Designing a minibinder against bacterial CutA

The target is CutA, a bacterial divalent-cation tolerance protein, and the binder is a helical miniprotein of 69 residues.

Target sequence: MLVVSCTVPSVEVAQAISRVVVMEGLCACVNQIPNVVSYYVYEGEFCEDEELLLLMKTSEQNYQALEARLKELHPYDVPEIIASPITEGSPEYLSWMKSTLK

Starting binder: GEEERRAFIRRLAERLYRLRREPPSKASKRARAELYAELYRRANPNPEAFREFLEETRRVKEERERREQ

In silico complex, binder last:
């Protein structure tokens, strides 16, 4: 099982992505964390952006389909999409995740 | 109605086509974020509605490339 993090530039994008990926069974759950500030350099420019962070719970089997869908829905050419393994979790919650995922 | 929604989606698809031809910049990135916010605000982001937008962006690209040949 994976936690996939993705930053988005607006609440509209956050809601759209969250609804689609849950409804399509690509993610069991999405948490939206507002008021994130992202610092980075893009095309030679220093950027300081207010964004939202999505934490998406999914399976290794769904990861490639999820990534492809995120790239379609996301306004950026290179969106932040990174995954971390869930090394430990409550058995009941992990079982629930498996039951809701495609 | 339906024709107004289709016209709205077409206008956004054409706007995205023009933005994608611009050199990457902070300003173009912001413009794309605003475009998607507008799309999702109006078009309600169910999977079928978004598929229509993607299809229209492809049609705009094909029509523009054909005219340029």
């Amino acid at each position: 099982m994976l936690v996939v993090s993705c930053t988005v530039p607006s609440v509209e994008v956050a809601q759209a992505i969250s609804r689609v990926v849950v409804m399509e069974g690509l993610c069991a759950c999405v948490n939206q964390i507002p008021n994130v500030v992202s610092y980075y350099v893009y095309e030679g420019e220093f950027c300081e952006d207010e964004e939202l962070l999505l934490l998406m719970k999914t399976s290794e089997q769904n990861y490639q389909a999820l990534e492809a869908r995120l790239k379609e829905l996301h306004p950026y050419d290179v969106p932040e999409i990174i995954a971390s393994p869930i090394t430990e979790g409550s058995p009941e919650y992990l079982s629930w995740m498996k039951s809701t995922l495609k | 109605g339906e024709e107004e929604r289709r016209a709205f989606i077409r206008r956004l698809a054409e706007r995205l086509y023009r933005l994608r031809r611009e050199p990457p910049s902070k300003a173009s990135k912001r413009a794309r974020a605003e475009l998607y916010a507008e799309l999702y605000r109006r078009a309600n982001p169910n999977p079928e509605a978004f598929r229509e937008f993607l299809e229209e962006t492809r049609r705009v690209k094909e029509e523009r490339e054909r005219r340029e040949q």

The site combines a helical face of the target (including E12, V13, A16, R19, V20, R69 and L73), a loop from H74 to D77, and a strand region from Y40 to C47. The binder approaches mainly with its second helix, helped by the flanking loops and third helix. Every structure and binding effect here is computed rather than measured.

Each mutant is built on and compared with the template, the best design so far. Substitutions always refer to the binder, and target residues are marked as such.

1. Carrying S25->F + Y40->F + R41->E, the binder is predicted to bind far worse than the starting template. No reliable pose emerges. In the template, S25 only grazes the target, but Y40 lies against target E12, V13 and A16 and hydrogen-bonds to the target's L73 backbone, while R41 forms a salt bridge with target E12. Losing the hydroxyl and facing acid with acid are both plausible costs.

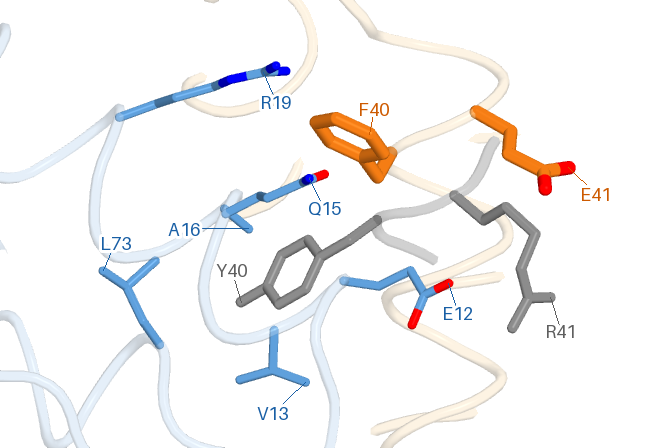
Y40->F and R41->E near target E12, V13, A16 and L73, with old side chains gray, new ones orange and target residues blue. In every panel, a dashed line is a polar contact in that particular model; the description keeps to bonds found in a majority of the models.

2. What R41->I + F50->Y does to predicted binding is weaken it. The mutant cannot be placed with confidence. Isoleucine cannot keep R41's salt bridge to target E12, and tyrosine adds a hydroxyl to a ring that rested on target E72 and L73. Both losing mutants remove R41, which casts suspicion on that change without isolating it.

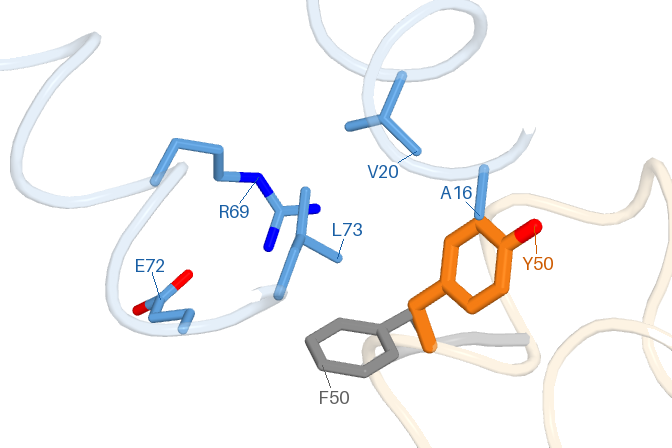
F50->Y near target A16, V20, E72 and L73.

3. Annotation for R42->Y + N44->G + R51->D: predicted to be affinity-enhancing. Binder positions 42 and 44 make no lasting target contact before or after. D51, however, forms a salt bridge with target R69, where the old arginine had no steady partner. This charge match is the likeliest source of the gain, which comes even though R32 stops resting on target P75. The mutant becomes the template.

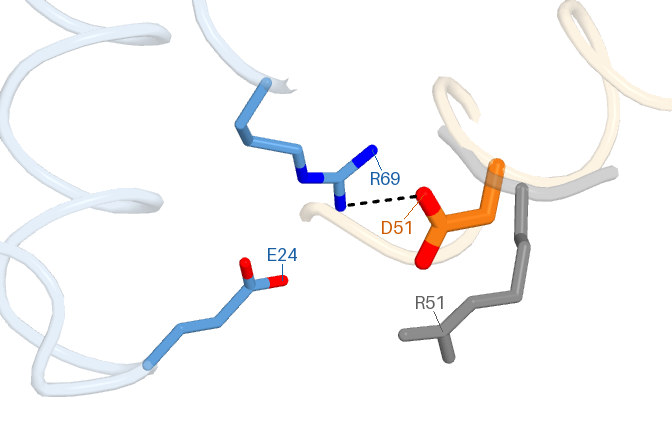
R51->D with target E24 and R69.

4. Binding to the target under K26->Y + Y36->E is predicted to be severely impaired. The model finds no dependable arrangement. K26 lay along target E45 and C47, and the Y36 ring covered target L73, H74 and P75. Glutamate probably suits that largely nonpolar patch poorly, though K26->Y may contribute.

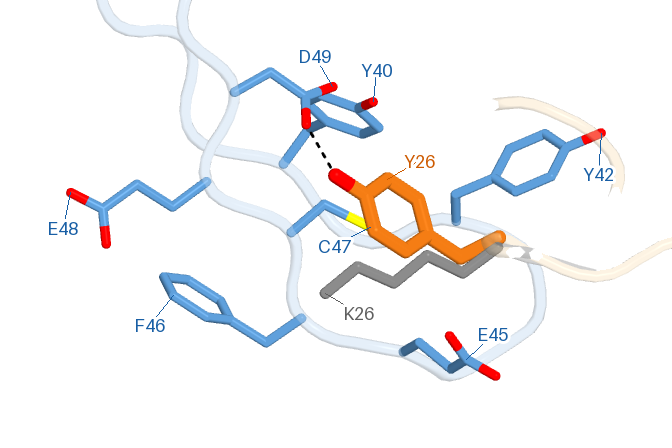
K26->Y beside target Y40, Y42 and E45 through D49.

5. Carrying Y36->F + F50->Y, the binder is predicted to bind better than the template. F36 keeps the contacts with target L73, H74 and P75, so the hydroxyl seems dispensable there. The ring at 50 shifts from target E72 and L73 to target A16, V20 and L73. Both substitutions carry forward. Since F50->Y is acceptable here, R41->I looks the likelier problem in mutant 2.

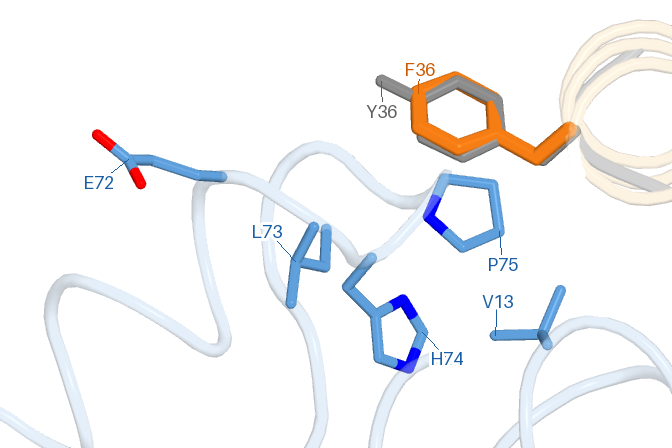
Y36->F near target L73, H74 and P75.

6. What L39->F + P47->I does to predicted binding is strengthen it. Position 39 has no steady target contact with either residue. P47 only brushed target V20, whereas I47 lies against target R19, V20 and M23, plausibly burying more nonpolar surface. The G44 backbone and Y50 also gain hydrogen bonds to target R19, although D51 now sits near the like-charged target E24. This mutant is the new template.

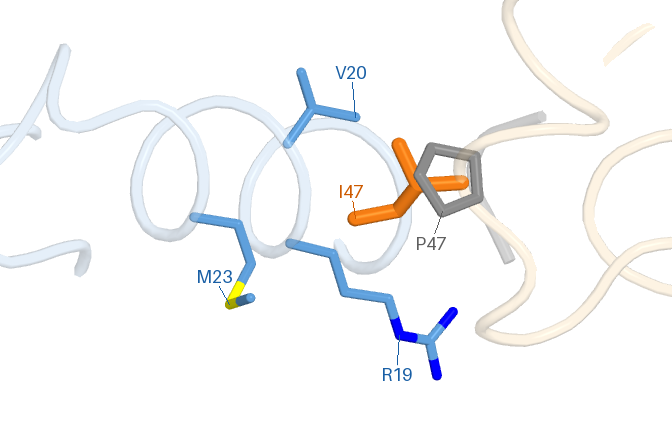
P47->I with target R19, V20 and M23.

7. Annotation for A37->L + L54->M: predicted to be strongly affinity-reducing. No trustworthy complex is obtained. A37 sat against target E12, and L54 against target E72. Leucine may be too bulky where alanine fitted, but an effect of the more flexible methionine cannot be excluded.

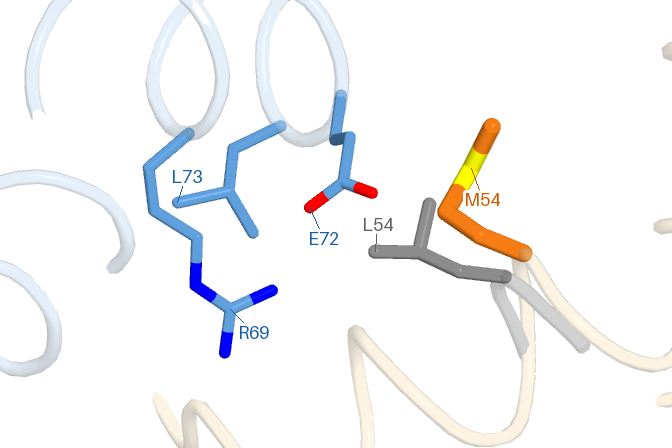
L54->M near target R69, E72 and L73, with the mutant laid onto the template's pose.

8. Binding to the target under F36->M + P45->F is predicted to be impaired. F45 touches target R19 as proline did, but M36 keeps only target P75, giving up target L73 and H74. Hydrogen bonds from R32 to the target's P75 backbone and from Y50 to target R19 also disappear, while A33 gains contact with target P75. Methionine apparently covers this patch less well than a flat ring.

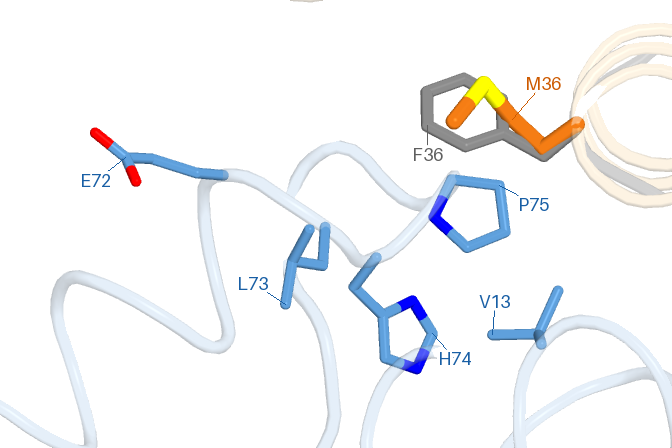
F36->M near target L73, H74 and P75.

9. Carrying P24->R + K26->R, the binder is predicted to bind about as well as the template. R24 keeps proline's contact with target E43 and adds salt bridges to target E43 and D77. R26 still touches target C47 and makes a backbone hydrogen bond with target E45. A33 gains target P75, while R32 loses its hydrogen bond there. Exposed salt bridges often add little because water competes for the charges, which may apply here. The template stays.

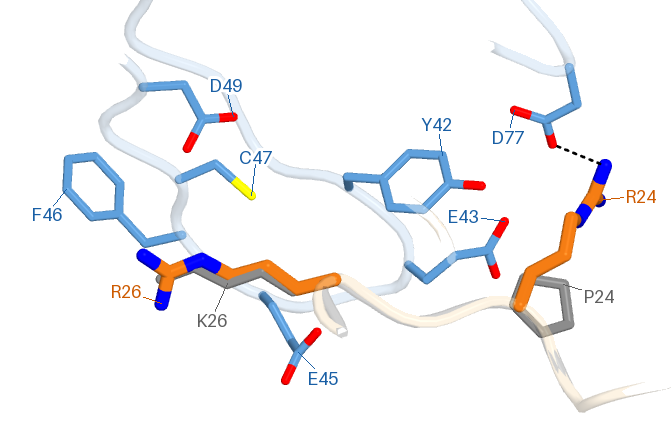
P24->R and K26->R near target E43, E45, C47 and D77.

10. What R32->K + R58->L does to predicted binding is leave it essentially as is. K32 retains the salt bridge to target D77 but not the hydrogen bond to the target's P75 backbone. L58 gives up a marginal contact with target E72. That hydrogen bond therefore looks expendable, at least while the charge remains. Neither substitution is kept.

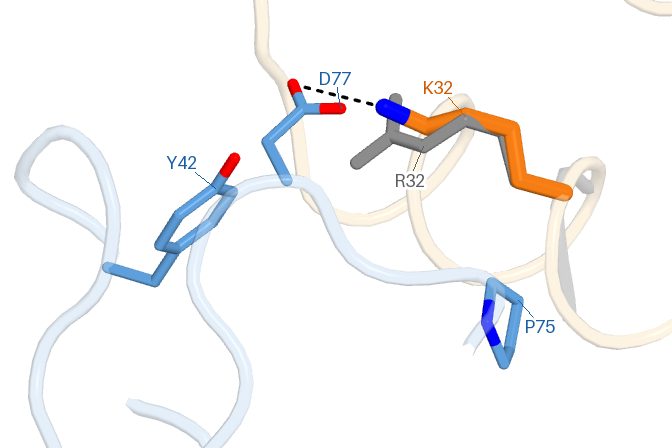
R32->K with target Y42, P75 and D77.

11. Annotation for F36->E + P45->N + I47->V: predicted to be strongly affinity-reducing. The binder's position becomes uncertain. The substitutions remove the ring covering target L73 to P75, replace the proline against target R19, and shorten the side chain reaching target V20 and M23. Glutamate at 36 is shared with mutant 4, making it the leading suspect.

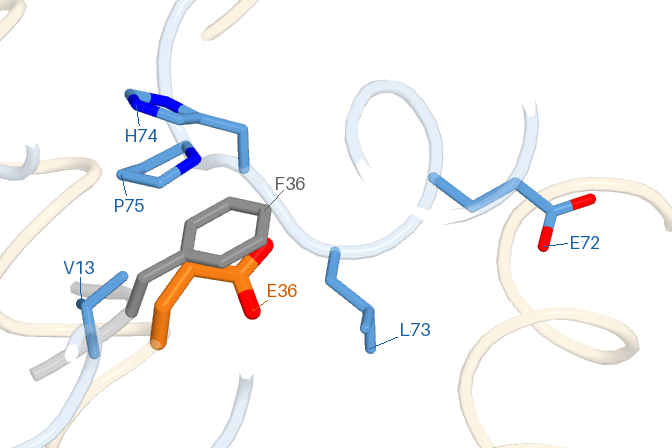
F36->E near target L73, H74 and P75.

12. Binding to the target under Y40->V + D51->Y is predicted to be severely impaired. No convincing pose results. Valine lacks the reach and hydroxyl with which Y40 spanned target E12, V13 and A16 and bonded to the target's L73 backbone. Tyrosine at 51 cannot form the salt bridge to target R69. Either loss could be responsible.

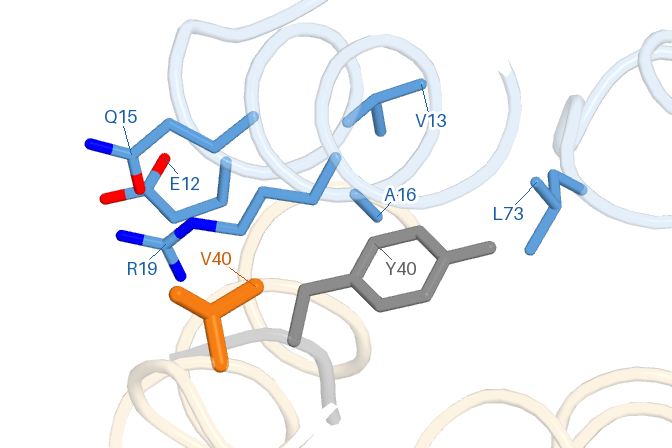
Y40->V near target E12, V13, A16 and L73.

13. Carrying S25->N + K29->D + F36->L, the binder is predicted to bind worse than the template. Position 25 remains marginal. K29 hydrogen-bonded to target Y40 and lay against target Y42 and Y76; D29 keeps target Y76 and bonds to the target's D77 backbone instead. L36, like methionine, reaches only target P75. P24 loses target E43, and new contacts, including a K26 salt bridge to target D49, evidently do not compensate.

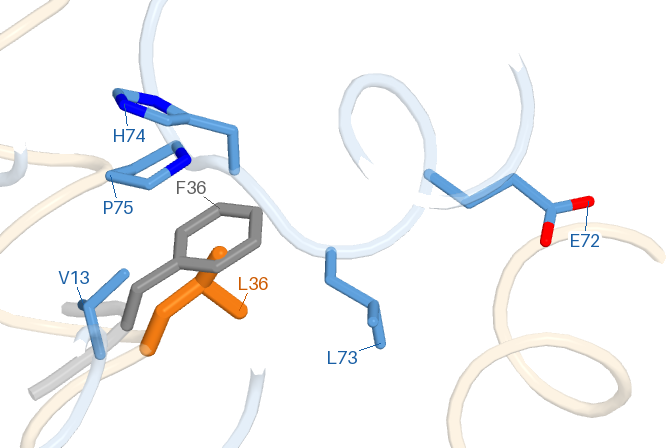
F36->L near target L73, H74 and P75.

14. What K26->H + A37->H does to predicted binding is weaken it. H26 keeps the contacts with target E45 and C47 and adds a hydrogen bond to target D49. H37 hydrogen-bonds to target E12, but R41 loses all contact with that glutamate, including the salt bridge. The larger residue at 37 seems to displace a more valuable interaction.

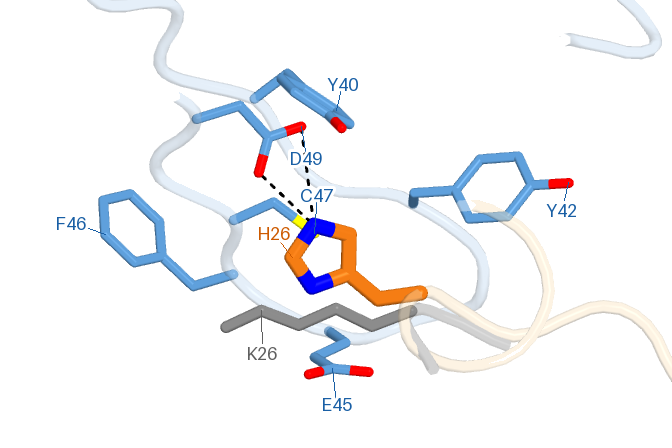
K26->H near target E45, C47 and D49.

15. Annotation for Y40->L + D51->E: predicted to be strongly affinity-reducing. The complex cannot be modelled reliably. Glutamate preserves the charge that paired with target R69, whereas leucine removes Y40's ring and its bond to the target's L73 backbone. With mutants 1 and 12, this points toward a need for tyrosine, though position 40 never changes alone.

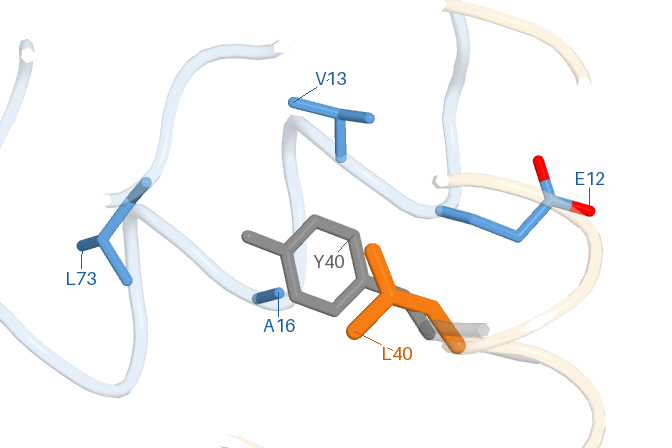
Y40->L with target E12, V13, A16 and L73.

16. Binding to the target under P24->L + F36->L + A37->V is predicted to be severely impaired. L24 only skims the target where proline rested on target E43. L36 again holds just target P75, and V37 still touches target E12. A33 gains target P75, but K29 loses target Y42, and the R32 and Y50 hydrogen bonds vanish. Such scattered losses suggest that the binder sits less snugly overall.

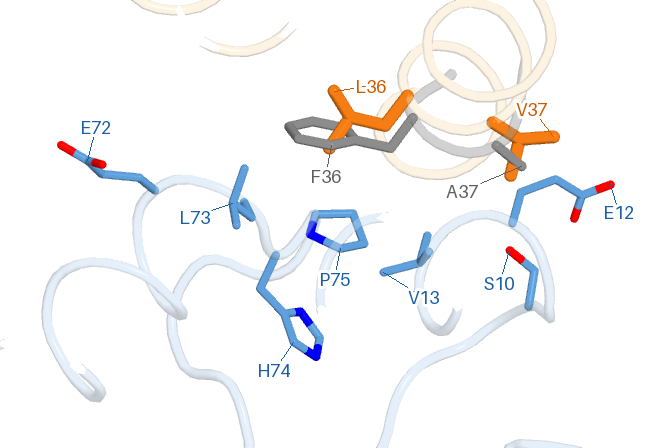
F36->L and A37->V near target E12, L73, H74 and P75.

17. Carrying K29->S + R32->L, the binder is predicted to bind far worse than the template. Its placement is unresolved. Serine is probably too short to replace K29 among target Y40, Y42 and Y76, and leucine cannot pair with target D77. Unlike mutant 10, this one removes positive charge beside an acidic region.

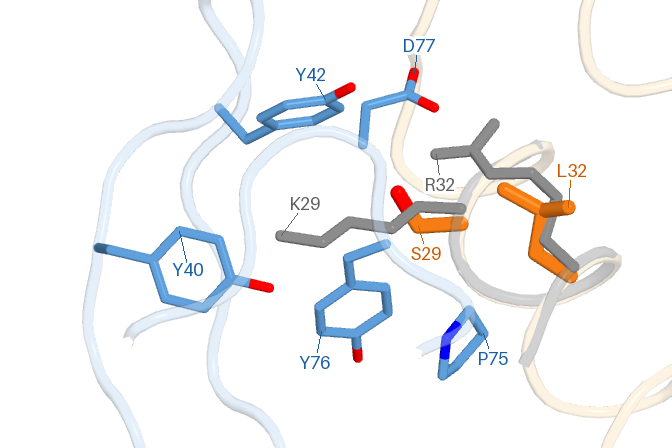
K29->S and R32->L near target Y40, Y42, Y76 and D77, with the mutant laid onto the template's pose.

18. What K29->F + R32->Q + L54->T does to predicted binding is weaken it greatly. Again no credible pose appears. Phenylalanine cannot make K29's hydrogen bond to target Y40, glutamine lacks the charge for target D77, and threonine offers target E72 less surface than leucine. The loss of both positive charges, shared with mutant 17, is a reasonable explanation.

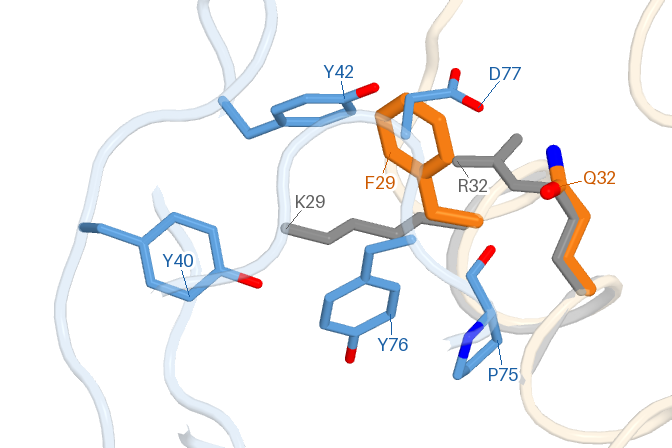
K29->F and R32->Q near target Y40, Y42, Y76 and D77, with the mutant laid onto the template's pose.

The best design is mutant 6, which carries Y36->F + L39->F + R42->Y + N44->G + P47->I + F50->Y + R51->D. It is predicted to bind far better than the starting binder, with a confidently modelled interface.

Final binder: GEEERRAFIRRLAERLYRLRREPPSKASKRARAELFAEFYRYAGPNIEAYDEFLEETRRVKEERERREQ

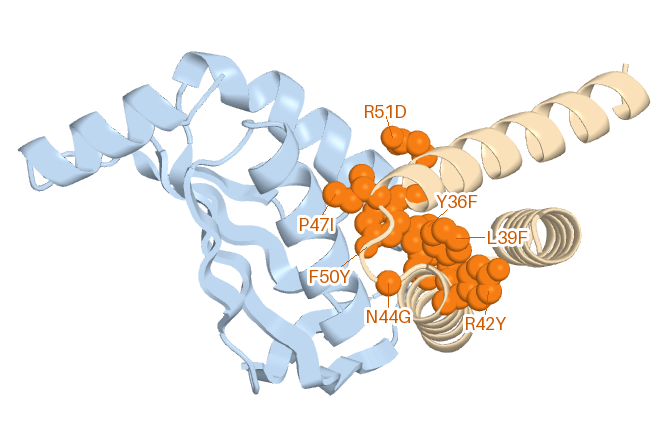
The final complex, with the target pale blue, the binder pale orange and side chains that differ from the start as orange spheres.

What does CutA want from a binder? With the caution that every substitution comes in company, the predictions favor two aromatic anchors on the second helix: phenylalanine or tyrosine at 36 to cover target L73 to P75, and tyrosine at 40 to lie across target E12, V13 and A16 and bond to the target's L73 backbone. Between them, they favor a small alanine at 37.

Around these anchors, the predictions favor R41 opposite target E12, K29 among the target's tyrosines, and arginine or lysine at 32 opposite target D77. On the third helix they favor I47 against target V20 and M23, Y50 reaching target A16, V20 and R19, and D51 opposite target R69.

They disfavor acidic or aliphatic residues at 36, replacing Y40, enlarging A37, and removing the positive charges at 29, 32 and 41. Extra salt bridges from position 24 bring no net predicted gain, so the priority is to preserve the central fit and its charge pairs.